Interviewer: The starting design is an antibody Fv, with heavy (HC) and light (LC) chains each numbered sequentially: VH: EVQLVESGGGLVQPGGSLRLSCAASGFTISSYIMHWVRQAPGKGLEWLGEINLRFGTTDYADSVKGRFTISADTSKNTAYLQMNSLRAEDTAVYYCARLLEKELALALAYWGQGTLVTVSS VL: DIQMTQSPSSLSASVGDRVTITCRASQDIFFYLAWYQQKPGKAPKLLIYSASQLQSGVPSRFSGSGSGTDFTLTISSLQPEDFATYYCQQDVDDPYTFGQGTKVEIK

Its target is a cyclic-phosphate processing Receiver domain-containing protein from the Microgenomates group: MAIRKKIVLREGKLYIWLDDRWNDEASTDRRPPEGWMPVADFSELKSLVKRAMKKGVLLGGLSFDNDLGDGKKEGKDCAEWIVQNYPEWFLGDEILKVHSDNSSARPLIEGHFNDVIDERKHNLMVEMKKMKQSGETLGY

Structure prediction before any mutation:
């Protein structure tokens, strides 16, 4: 379950490009932007995310395609998994994108991303109300 | 300059308890994962466990799971190793260590000087 | 648990010698391997990470190679300060196990 390629960080943060065709000779438009770490499927994504968690690396961005090949979990399943298992990884300043033209999958992936960010904003609002009512100042 | 200083070692009877401290300077422990490693006299190195303060998780080697607890106090920039139900085979120098910053390697780049724990009647 | 076996357990060498120490993992650890140097009474010092990457401040006479299950630490020209015990460690999965160590002594 270890990732077999050198992991790239940009300014100490991890930027993940999920696309099964990222290394395809004919699909130059599927190549990751500079500083983005490519993964081709759900298994690679899981291995990378778990290792980043063990290292305490902050998330810089996600850019997901949906179609990851026959018989494999899709980008929408990957988005669901990551937000369900690691909601605290989303601090609100990440680049969260979909680079798929799949019109039915795009809103599902975006929905998972929006939901986790909205939950974080809600939690912060609740904490600020508690501090305002008690007269406390946030330590940040 | 990154520094780690262990303290709290000493002589303790079997079945006893002891708490070790790892005072950090030159960095903020809440931004890193802290590890504990021990070395019995004349023996090799044994990884004991880690604490990930960002996500509030700990992991332990089977040899100490259930008896040892890793914790931290971020206001004191200090990690702790609580050792309970101590046995003679727990006699060792205890080190705290911090991960290398580069890549996603889990190699231990910074070490304290160690503190000796002796478990003897 | 992943077991790490070092070879030899000890060796004697002279200043200027080329020294090779091996480490074998009980399962595929890819390149997730570190090498440490330890002198008596001192904490370990990281030499090599990710099998072949030289840690900052480590002399270039130290090098690491290998992947999968078989790894090598090489000292190209042994210096007086290199007499120490050397440990490998896998960092692919917890518990992050060490080899039993290799003591390098003056001939």
């Amino acid at each position: 379950m270890a990732i077999r390629k050198k992991i790239v960080l940009r300014e100490g943060k991890l930027y993940i490009w999920l696309d099964d065709r990222w290394n395809d000779e004919a699909s130059t438009d599927r190549r990751p932007p500079e500083g983005w770490m490519p993964v081709a499927d759900f298994s690679e994504l899981k291995s990378l995310v778990k290792r980043a968690m063990k290292k305490g690396v902050l998330l810089g961005g996600l850019s997901f395609d949906n179609d990851l090949g026959d018989g494999k979990k899709e980008g929408k399943d990957c988005a669901e998994w990551i937000v369900q298992n690691y909601p605290e990884w989303f601090l609100g300043d990440e680049i969260l994108k979909v680079h798929s033209d799949n019109s039915s999958a795009r809103p599902l992936i975006e929905g998972h991303f929006n939901d986790v960010i909205d939950e974080r904003k809600h939690n912060l609002m609740v904490e600020m109300k508690k501090m305002k009512q008690s007269g406390e100042t946030l330590g940040y | 300059e990154v520094q780690l200083v262990e303290s709290g070692g000493g002589l303790v009877q079997p079945g006893g308890s002891l708490r070790l401290s790892c005072a950090a300077s030159g960095f903020t422990i809440s931004s890193y994962i802290m590890h504990w490693v021990r070395q019995a006299p004349g023996k090799g190195l044994e990884w004991l466990g880690e604490i990930n303060l960002r996500f509030g998780t700990t992991d332990y080697a089977d040899s100490v799971k259930g008896r040892f607890t890793i914790s931290a106090d971020t206001s004191k920039n200090t990690a702790y190793l609580q050792m309970n139900s101590l046995r003679a085979e727990d006699t060792a120098v205890y080190y705290c260590a911090r991960l290398l910053e580069k890549e996603l390697a889990l190699a231990l780049a910074y070490w304290g000087q160690g503190t000796l724990v002796t478990v003897s009647s | 648990d992943i077991q790490m076996t070092q070879s030899p357990s000890s060796l004697s060498a002279s200043v200027g010698d080329r020294v090779t120490i091996t480490c074998r993992a009980s399962q595929d650890i890819f390149f997730y391997l570190a090498w440490y140097q330890q002198k008596p009474g001192k904490a370990p010092k990281l030499l090599i990470y990710s099998a072949s990457q030289l840690q900052s401040g480590v002399p270039s006479r130290f090098s690491g190679s290998g992947s999968g299950t078989d790894f090598t630490l090489t000292i190209s020209s042994l210096q007086p300060e290199d007499f120490a015990t050397y440990y490998c460690q896998q960092d692919v999965d917890d518990p992050y196990t060490f080899g039993q160590g290799t003591k390098v002594e003056i001939k």

How does the design sit?

Designer: Every structure and binding outcome here is predicted, not measured. HC Leu104 lies against target Ile7, Arg51, Lys55 and Val57, with HC Leu106 alongside. LC Asp91 forms a salt bridge with target Arg51, while LC Phe30, Phe31 and Tyr32 meet the target's N-terminal stretch.

Interviewer: Evaluate LC Y32F: better binder, worse binder, or equivalent?

Designer: A far worse binder, by prediction. LC Tyr32 contacts target Ala2 and Arg51 and hydrogen-bonds to the backbone of target Ile3. Phenylalanine keeps the ring but lacks the hydroxyl, and the variant cannot be placed reliably, which suggests that the polar group matters in this pose.

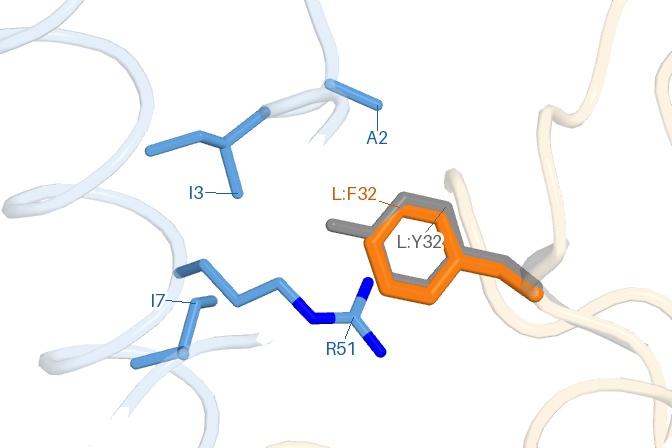
LC Y32F is laid onto the parent's pose, with the old side chain gray, the new one orange, and target Ala2, Ile3, Ile7 and Arg51 blue. The close-ups each come from a single predicted structure, whose polar contacts are dashed; the discussion ignores those that don't recur across predictions.

Interviewer: Does HC N52Y with HC F55R make the binder stick better?

Designer: Yes, predicted binding improves, and this becomes the parent sequence. HC Asn52 hydrogen-bonds to the backbone of target Met53, whereas tyrosine rests against target Lys54. HC Phe55 contacts target Met53, Gly56 and Trp89, whereas arginine only grazes Met53. The pose shifts: LC Phe30 gains target Ser43 and Glu44, while salt bridges to target Arg4 and Lys54 disappear. The overall fit may be better, but neither change can be credited alone.

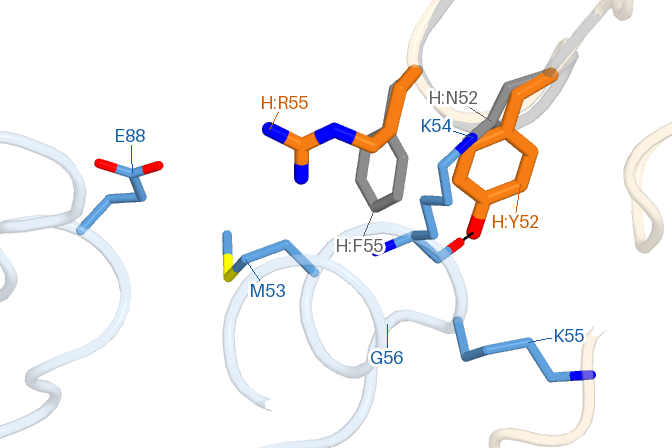
HC N52Y and F55R appear near target Met53, Lys54 and Gly56, with the old binder laid onto the new pose.

Interviewer: Is it correct that HC L106G with LC F31I outperforms the parent sequence?

Designer: No, it is predicted to underperform badly, with no dependable placement. In the parent, HC Leu106 lies against target Arg51 and Lys55, and LC Phe31 covers target Lys5, Lys6, Ile7 and Met37. Both changes remove nonpolar surface, and this trial cannot separate their effects.

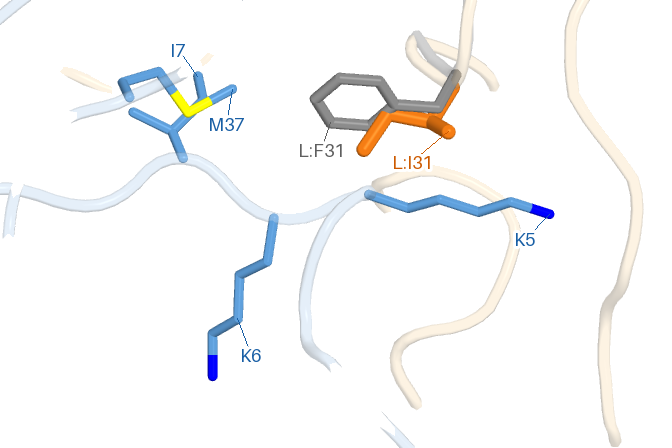
LC F31I is overlaid on the parent's pose beside target Lys5, Lys6, Ile7 and Met37.

Interviewer: True or false: LC F31I alone strengthens binding.

Designer: False; predicted binding is essentially unchanged, so the parent sequence stays. Of the ring's partners, isoleucine keeps only target Ile7. Since that is tolerated here, the preceding loss probably comes from HC L106G, alone or through the combination.

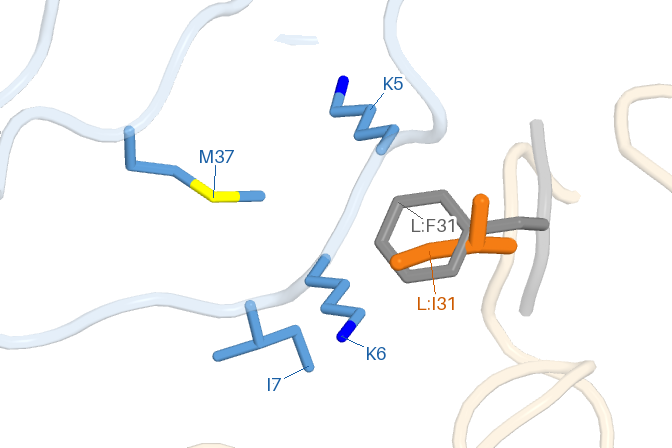
LC F31I is shown with target Lys5, Lys6, Ile7 and Met37.

Interviewer: Does HC L106F with LC Y32G reduce affinity?

Designer: Yes, predicted affinity falls sharply. HC Leu106 and LC Tyr32 both lie against target Arg51, and without them no convincing complex emerges. Phenylalanine may crowd that arginine, while glycine removes a supporting ring and loosens the loop. Either could be responsible.

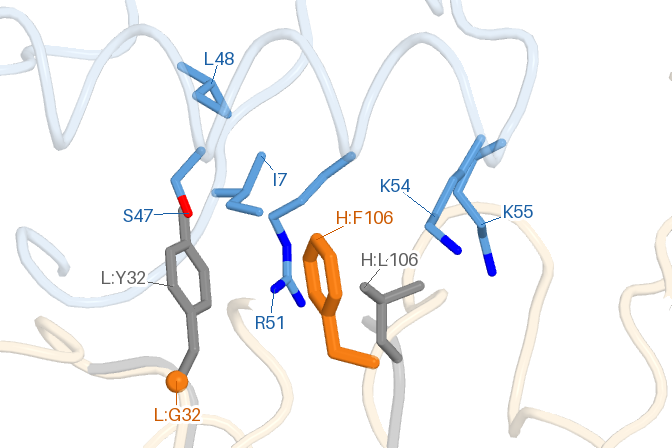
HC L106F and LC Y32G are laid onto the parent's pose near target Ile7, Arg51 and Lys55.

Interviewer: How does LC Y32E with LC D91Y compare: better, worse, or equivalent?

Designer: Far worse in the prediction, with the binding position uncertain. The parent holds target Arg51 with the ring of LC Tyr32 and with a salt bridge and backbone hydrogen bond from LC Asp91. The variant still offers a ring and an acid, but in exchanged places, so their geometry seems to matter.

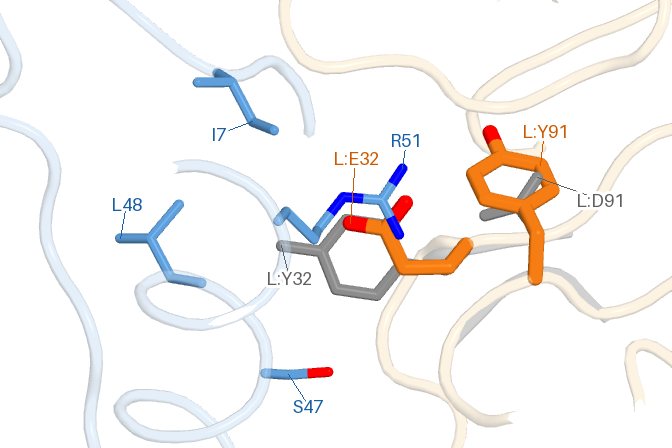
LC Y32E and D91Y are overlaid on the parent's pose near target Ser47, Leu48 and Arg51.

Interviewer: In your view, does HC R54K with HC L99E improve binding?

Designer: Yes, modelled binding improves, and both changes carry forward. HC Arg54 and Leu99 each only brush target Lys55. The new HC Lys54 makes no lasting contact, but HC Glu99 forms a salt bridge with target Lys55. That charge pairing is a plausible explanation, though the trial does not isolate it.

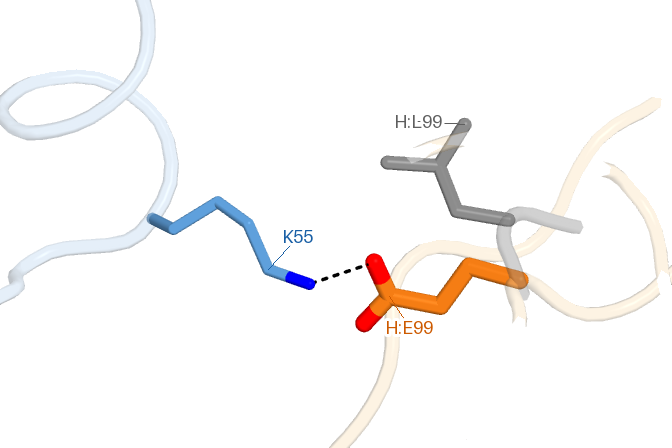
HC L99E is shown beside target Lys55.

Interviewer: Is it fair to say that LC F31I outperforms this new parent sequence?

Designer: No, here it is predicted to do far worse. Isoleucine keeps target Lys5 and Ile7 but loses Lys6 and Met37, and neighbouring LC Phe30 leaves target Ser43 and Ser47. The contacts do not fully explain why a previously neutral change now costs so much. Tolerance evidently depends on the surrounding sequence.

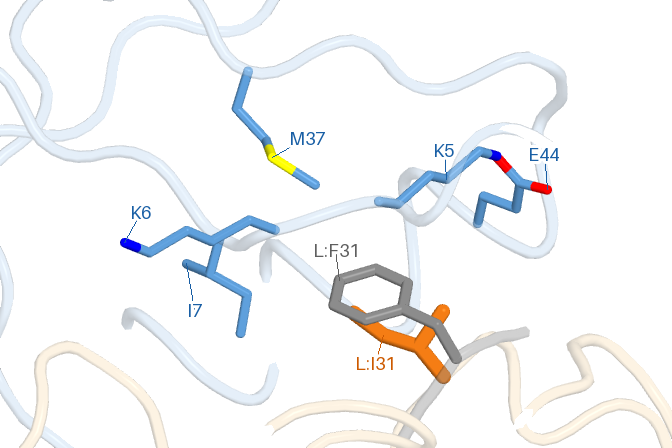
LC F31I appears with target Lys5, Lys6, Ile7, Met37 and Glu44.

Interviewer: True or false: LC D91L strengthens binding.

Designer: False; computed binding gets much weaker, and no reliable arrangement appears. Leucine is roughly aspartate's shape but has no charge to pair with target Arg51. This single change suggests that the salt bridge is an anchor.

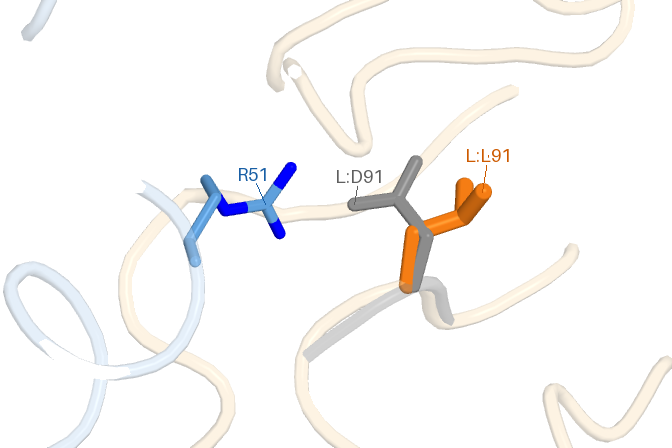
LC D91L is laid onto the parent's pose beside target Arg51.

Interviewer: Does HC E99Y with LC D91G lower affinity?

Designer: Yes, expected affinity drops steeply, and the binder has no clear seat. The changes remove the acids that pair with target Lys55 and Arg51. Losing LC Asp91 might be enough, so this says little about tyrosine at HC 99 by itself.

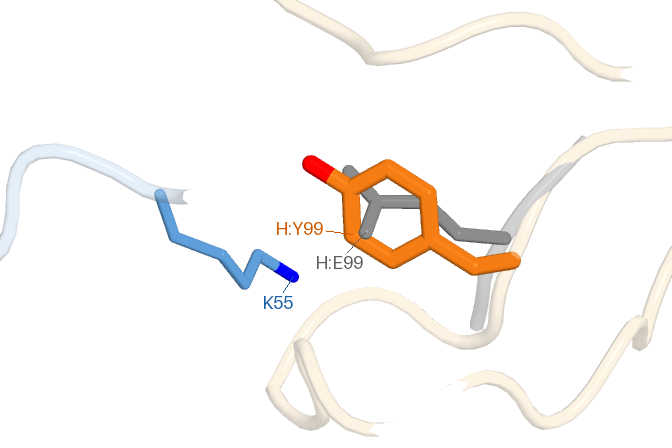
HC E99Y is overlaid on the parent's pose beside target Lys55.

Interviewer: Evaluate LC F30W: better, worse, or equivalent?

Designer: Far worse, as modelled. LC Phe30 rests on target Ser43, Glu44 and Ser47 in a helix, whereas tryptophan meets target Arg4 and Glu44. Heavy-chain contacts rearrange too: HC Arg55 gains a salt bridge to target Glu88, while HC Leu104 loses target Leu9. The larger ring may disturb the wider fit.

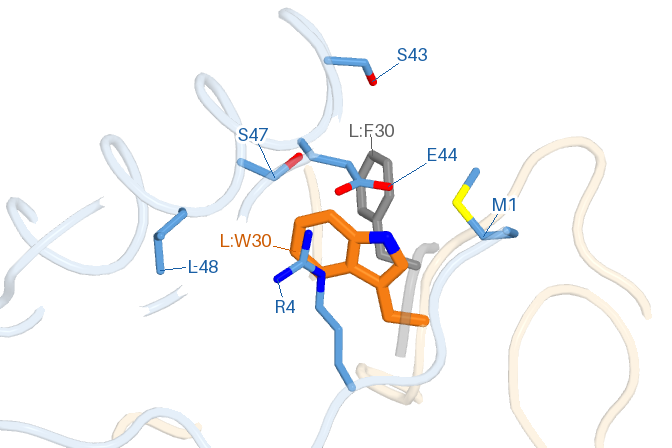
LC F30W is shown near target Arg4, Ser43, Glu44 and Ser47.

Interviewer: Would HC L104W with LC Y96Q make the binder hold more tightly?

Designer: No, predicted binding is much worse, with no trustworthy docking. HC Leu104 nestles among target Ile7, Leu9, Leu14, Arg51, Ala52, Lys55 and Val57, where tryptophan may be too bulky. LC Tyr96 hydrogen-bonds to target Lys54, so its replacement could also contribute.

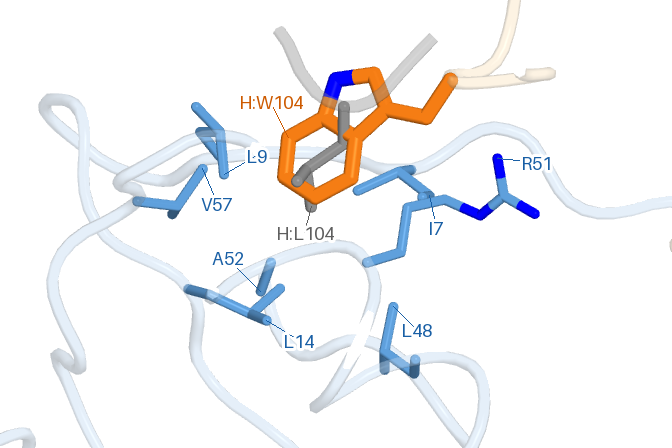
HC L104W appears among target Ile7, Leu9, Leu14, Arg51, Ala52 and Val57.

Interviewer: Is it correct that HC L104P beats the parent sequence?

Designer: No, it is predicted to fall far short, and its placement is unresolved. Besides filling that largely nonpolar pocket, HC Leu104 hydrogen-bonds to target Arg51 through its backbone. Proline has less reach and restricts the backbone, so it could spoil both interactions.

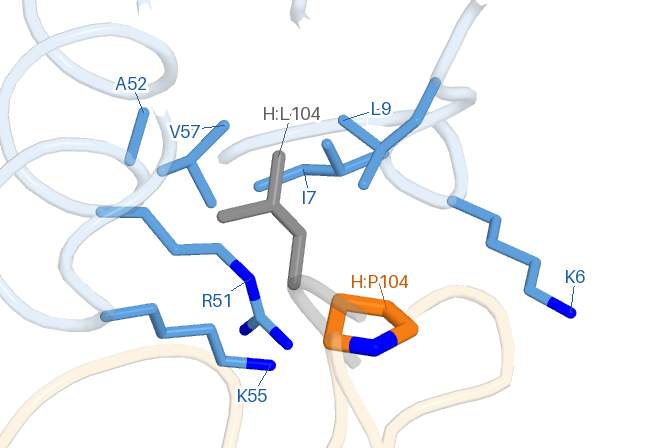
HC L104P is shown with target Ile7, Leu9, Arg51, Lys55 and Val57.

Interviewer: True or false: HC K102E strengthens binding.

Designer: True, predicted binding improves, and the change joins the parent sequence. HC Lys102 only skims target Lys55, whereas glutamate forms a salt bridge with target Lys6. Reversing the charge beside this lysine-rich surface apparently outweighs losing the backbone hydrogen bond from HC Ala105 to target Lys55.

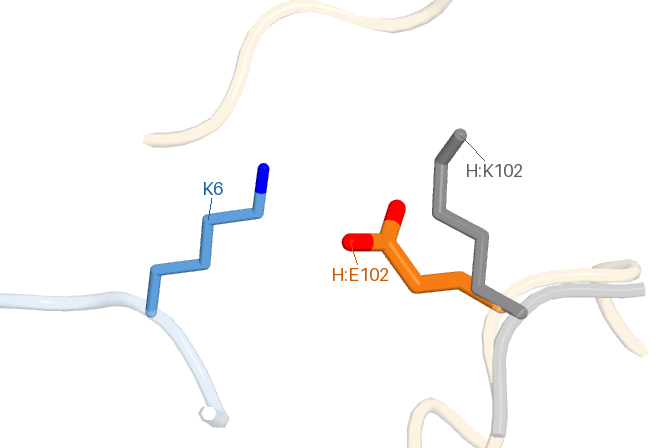
HC K102E is shown beside target Lys6.

Interviewer: Does HC L106E with LC V92Y reduce affinity?

Designer: Yes, computed affinity decreases greatly. HC Glu106 forms salt bridges with target Arg51 and Lys54, but gives up leucine's contact with target Lys55, and HC Leu104 loses target Leu14 and Lys55. LC position 92 makes only glancing contact with either side chain. New charge pairs may not repay disturbed packing, though the tyrosine could share the blame.

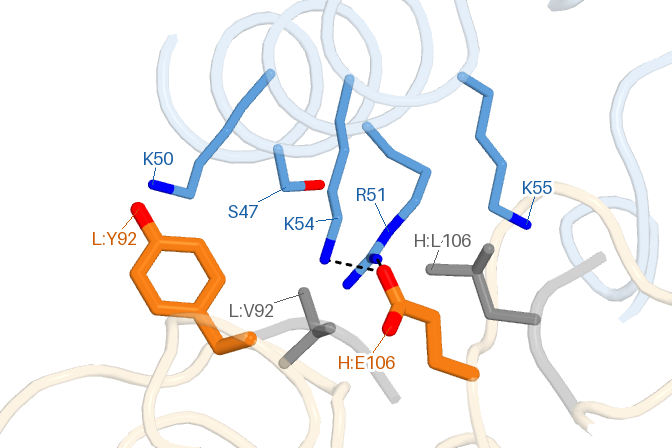
HC L106E and LC V92Y appear with target Ser47, Lys50, Arg51, Lys54 and Lys55.

Interviewer: Is LC S52T with LC D94S better, worse, or equivalent?

Designer: Equivalent by prediction, so neither is kept. LC Ser52 grazes target Lys5, while threonine rests against target Arg4. LC Asp94 by now hardly reaches target Lys54, and serine has no consistent partner. Both positions look peripheral in this pose.

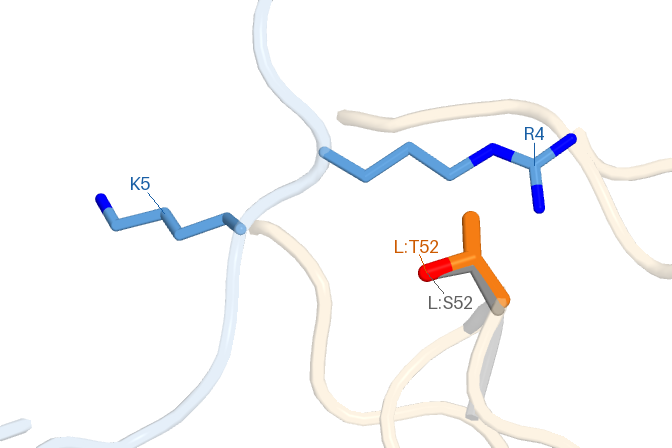
LC S52T is shown near target Arg4 and Lys5.

Interviewer: Which design is best overall?

Designer: The one carrying HC N52Y, R54K, F55R, L99E and K102E, with the light chain unchanged. It is predicted to bind far better than the start, with a confidently modelled interface: VH: EVQLVESGGGLVQPGGSLRLSCAASGFTISSYIMHWVRQAPGKGLEWLGEIYLKRGTTDYADSVKGRFTISADTSKNTAYLQMNSLRAEDTAVYYCARELEEELALALAYWGQGTLVTVSS VL: DIQMTQSPSSLSASVGDRVTITCRASQDIFFYLAWYQQKPGKAPKLLIYSASQLQSGVPSRFSGSGSGTDFTLTISSLQPEDFATYYCQQDVDDPYTFGQGTKVEIK

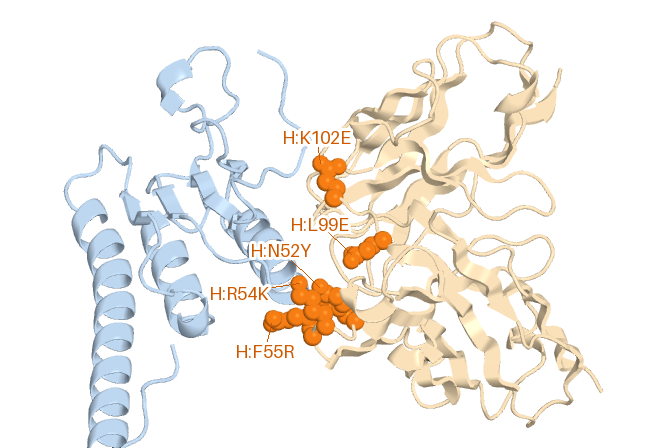
The whole final complex shows the target in pale blue, the binder in pale orange, and side chains that differ from the start as orange spheres.

Interviewer: What does this target want from a binder?

Designer: The predictions favor a nonpolar core surrounded by well-placed acids. At the core, HC Leu104 sits against target Ile7, Leu14 and Val57, and HC Leu106 lies along target Arg51 and Lys55. Around them, LC Asp91 pairs with target Arg51, HC Glu99 with target Lys55, and HC Glu102 with target Lys6. Single changes support the acids at LC 91 and HC 102 most directly. HC Glu50 and LC Tyr96 hold target Lys54, while HC Tyr52 meets target Lys55 and HC Arg55 hydrogen-bonds to the backbone of target Met53.

They also favor keeping the rings of LC Phe30, Phe31 and Tyr32, where even conservative replacements can be costly. They argue against removing the charge at LC 91, enlarging LC 30 or putting proline at HC 104. Other replacements of the two core leucines also fare badly, although only paired changes test them. On this basic surface, acids appear most useful where they replace a marginal contact and leave the core packing intact.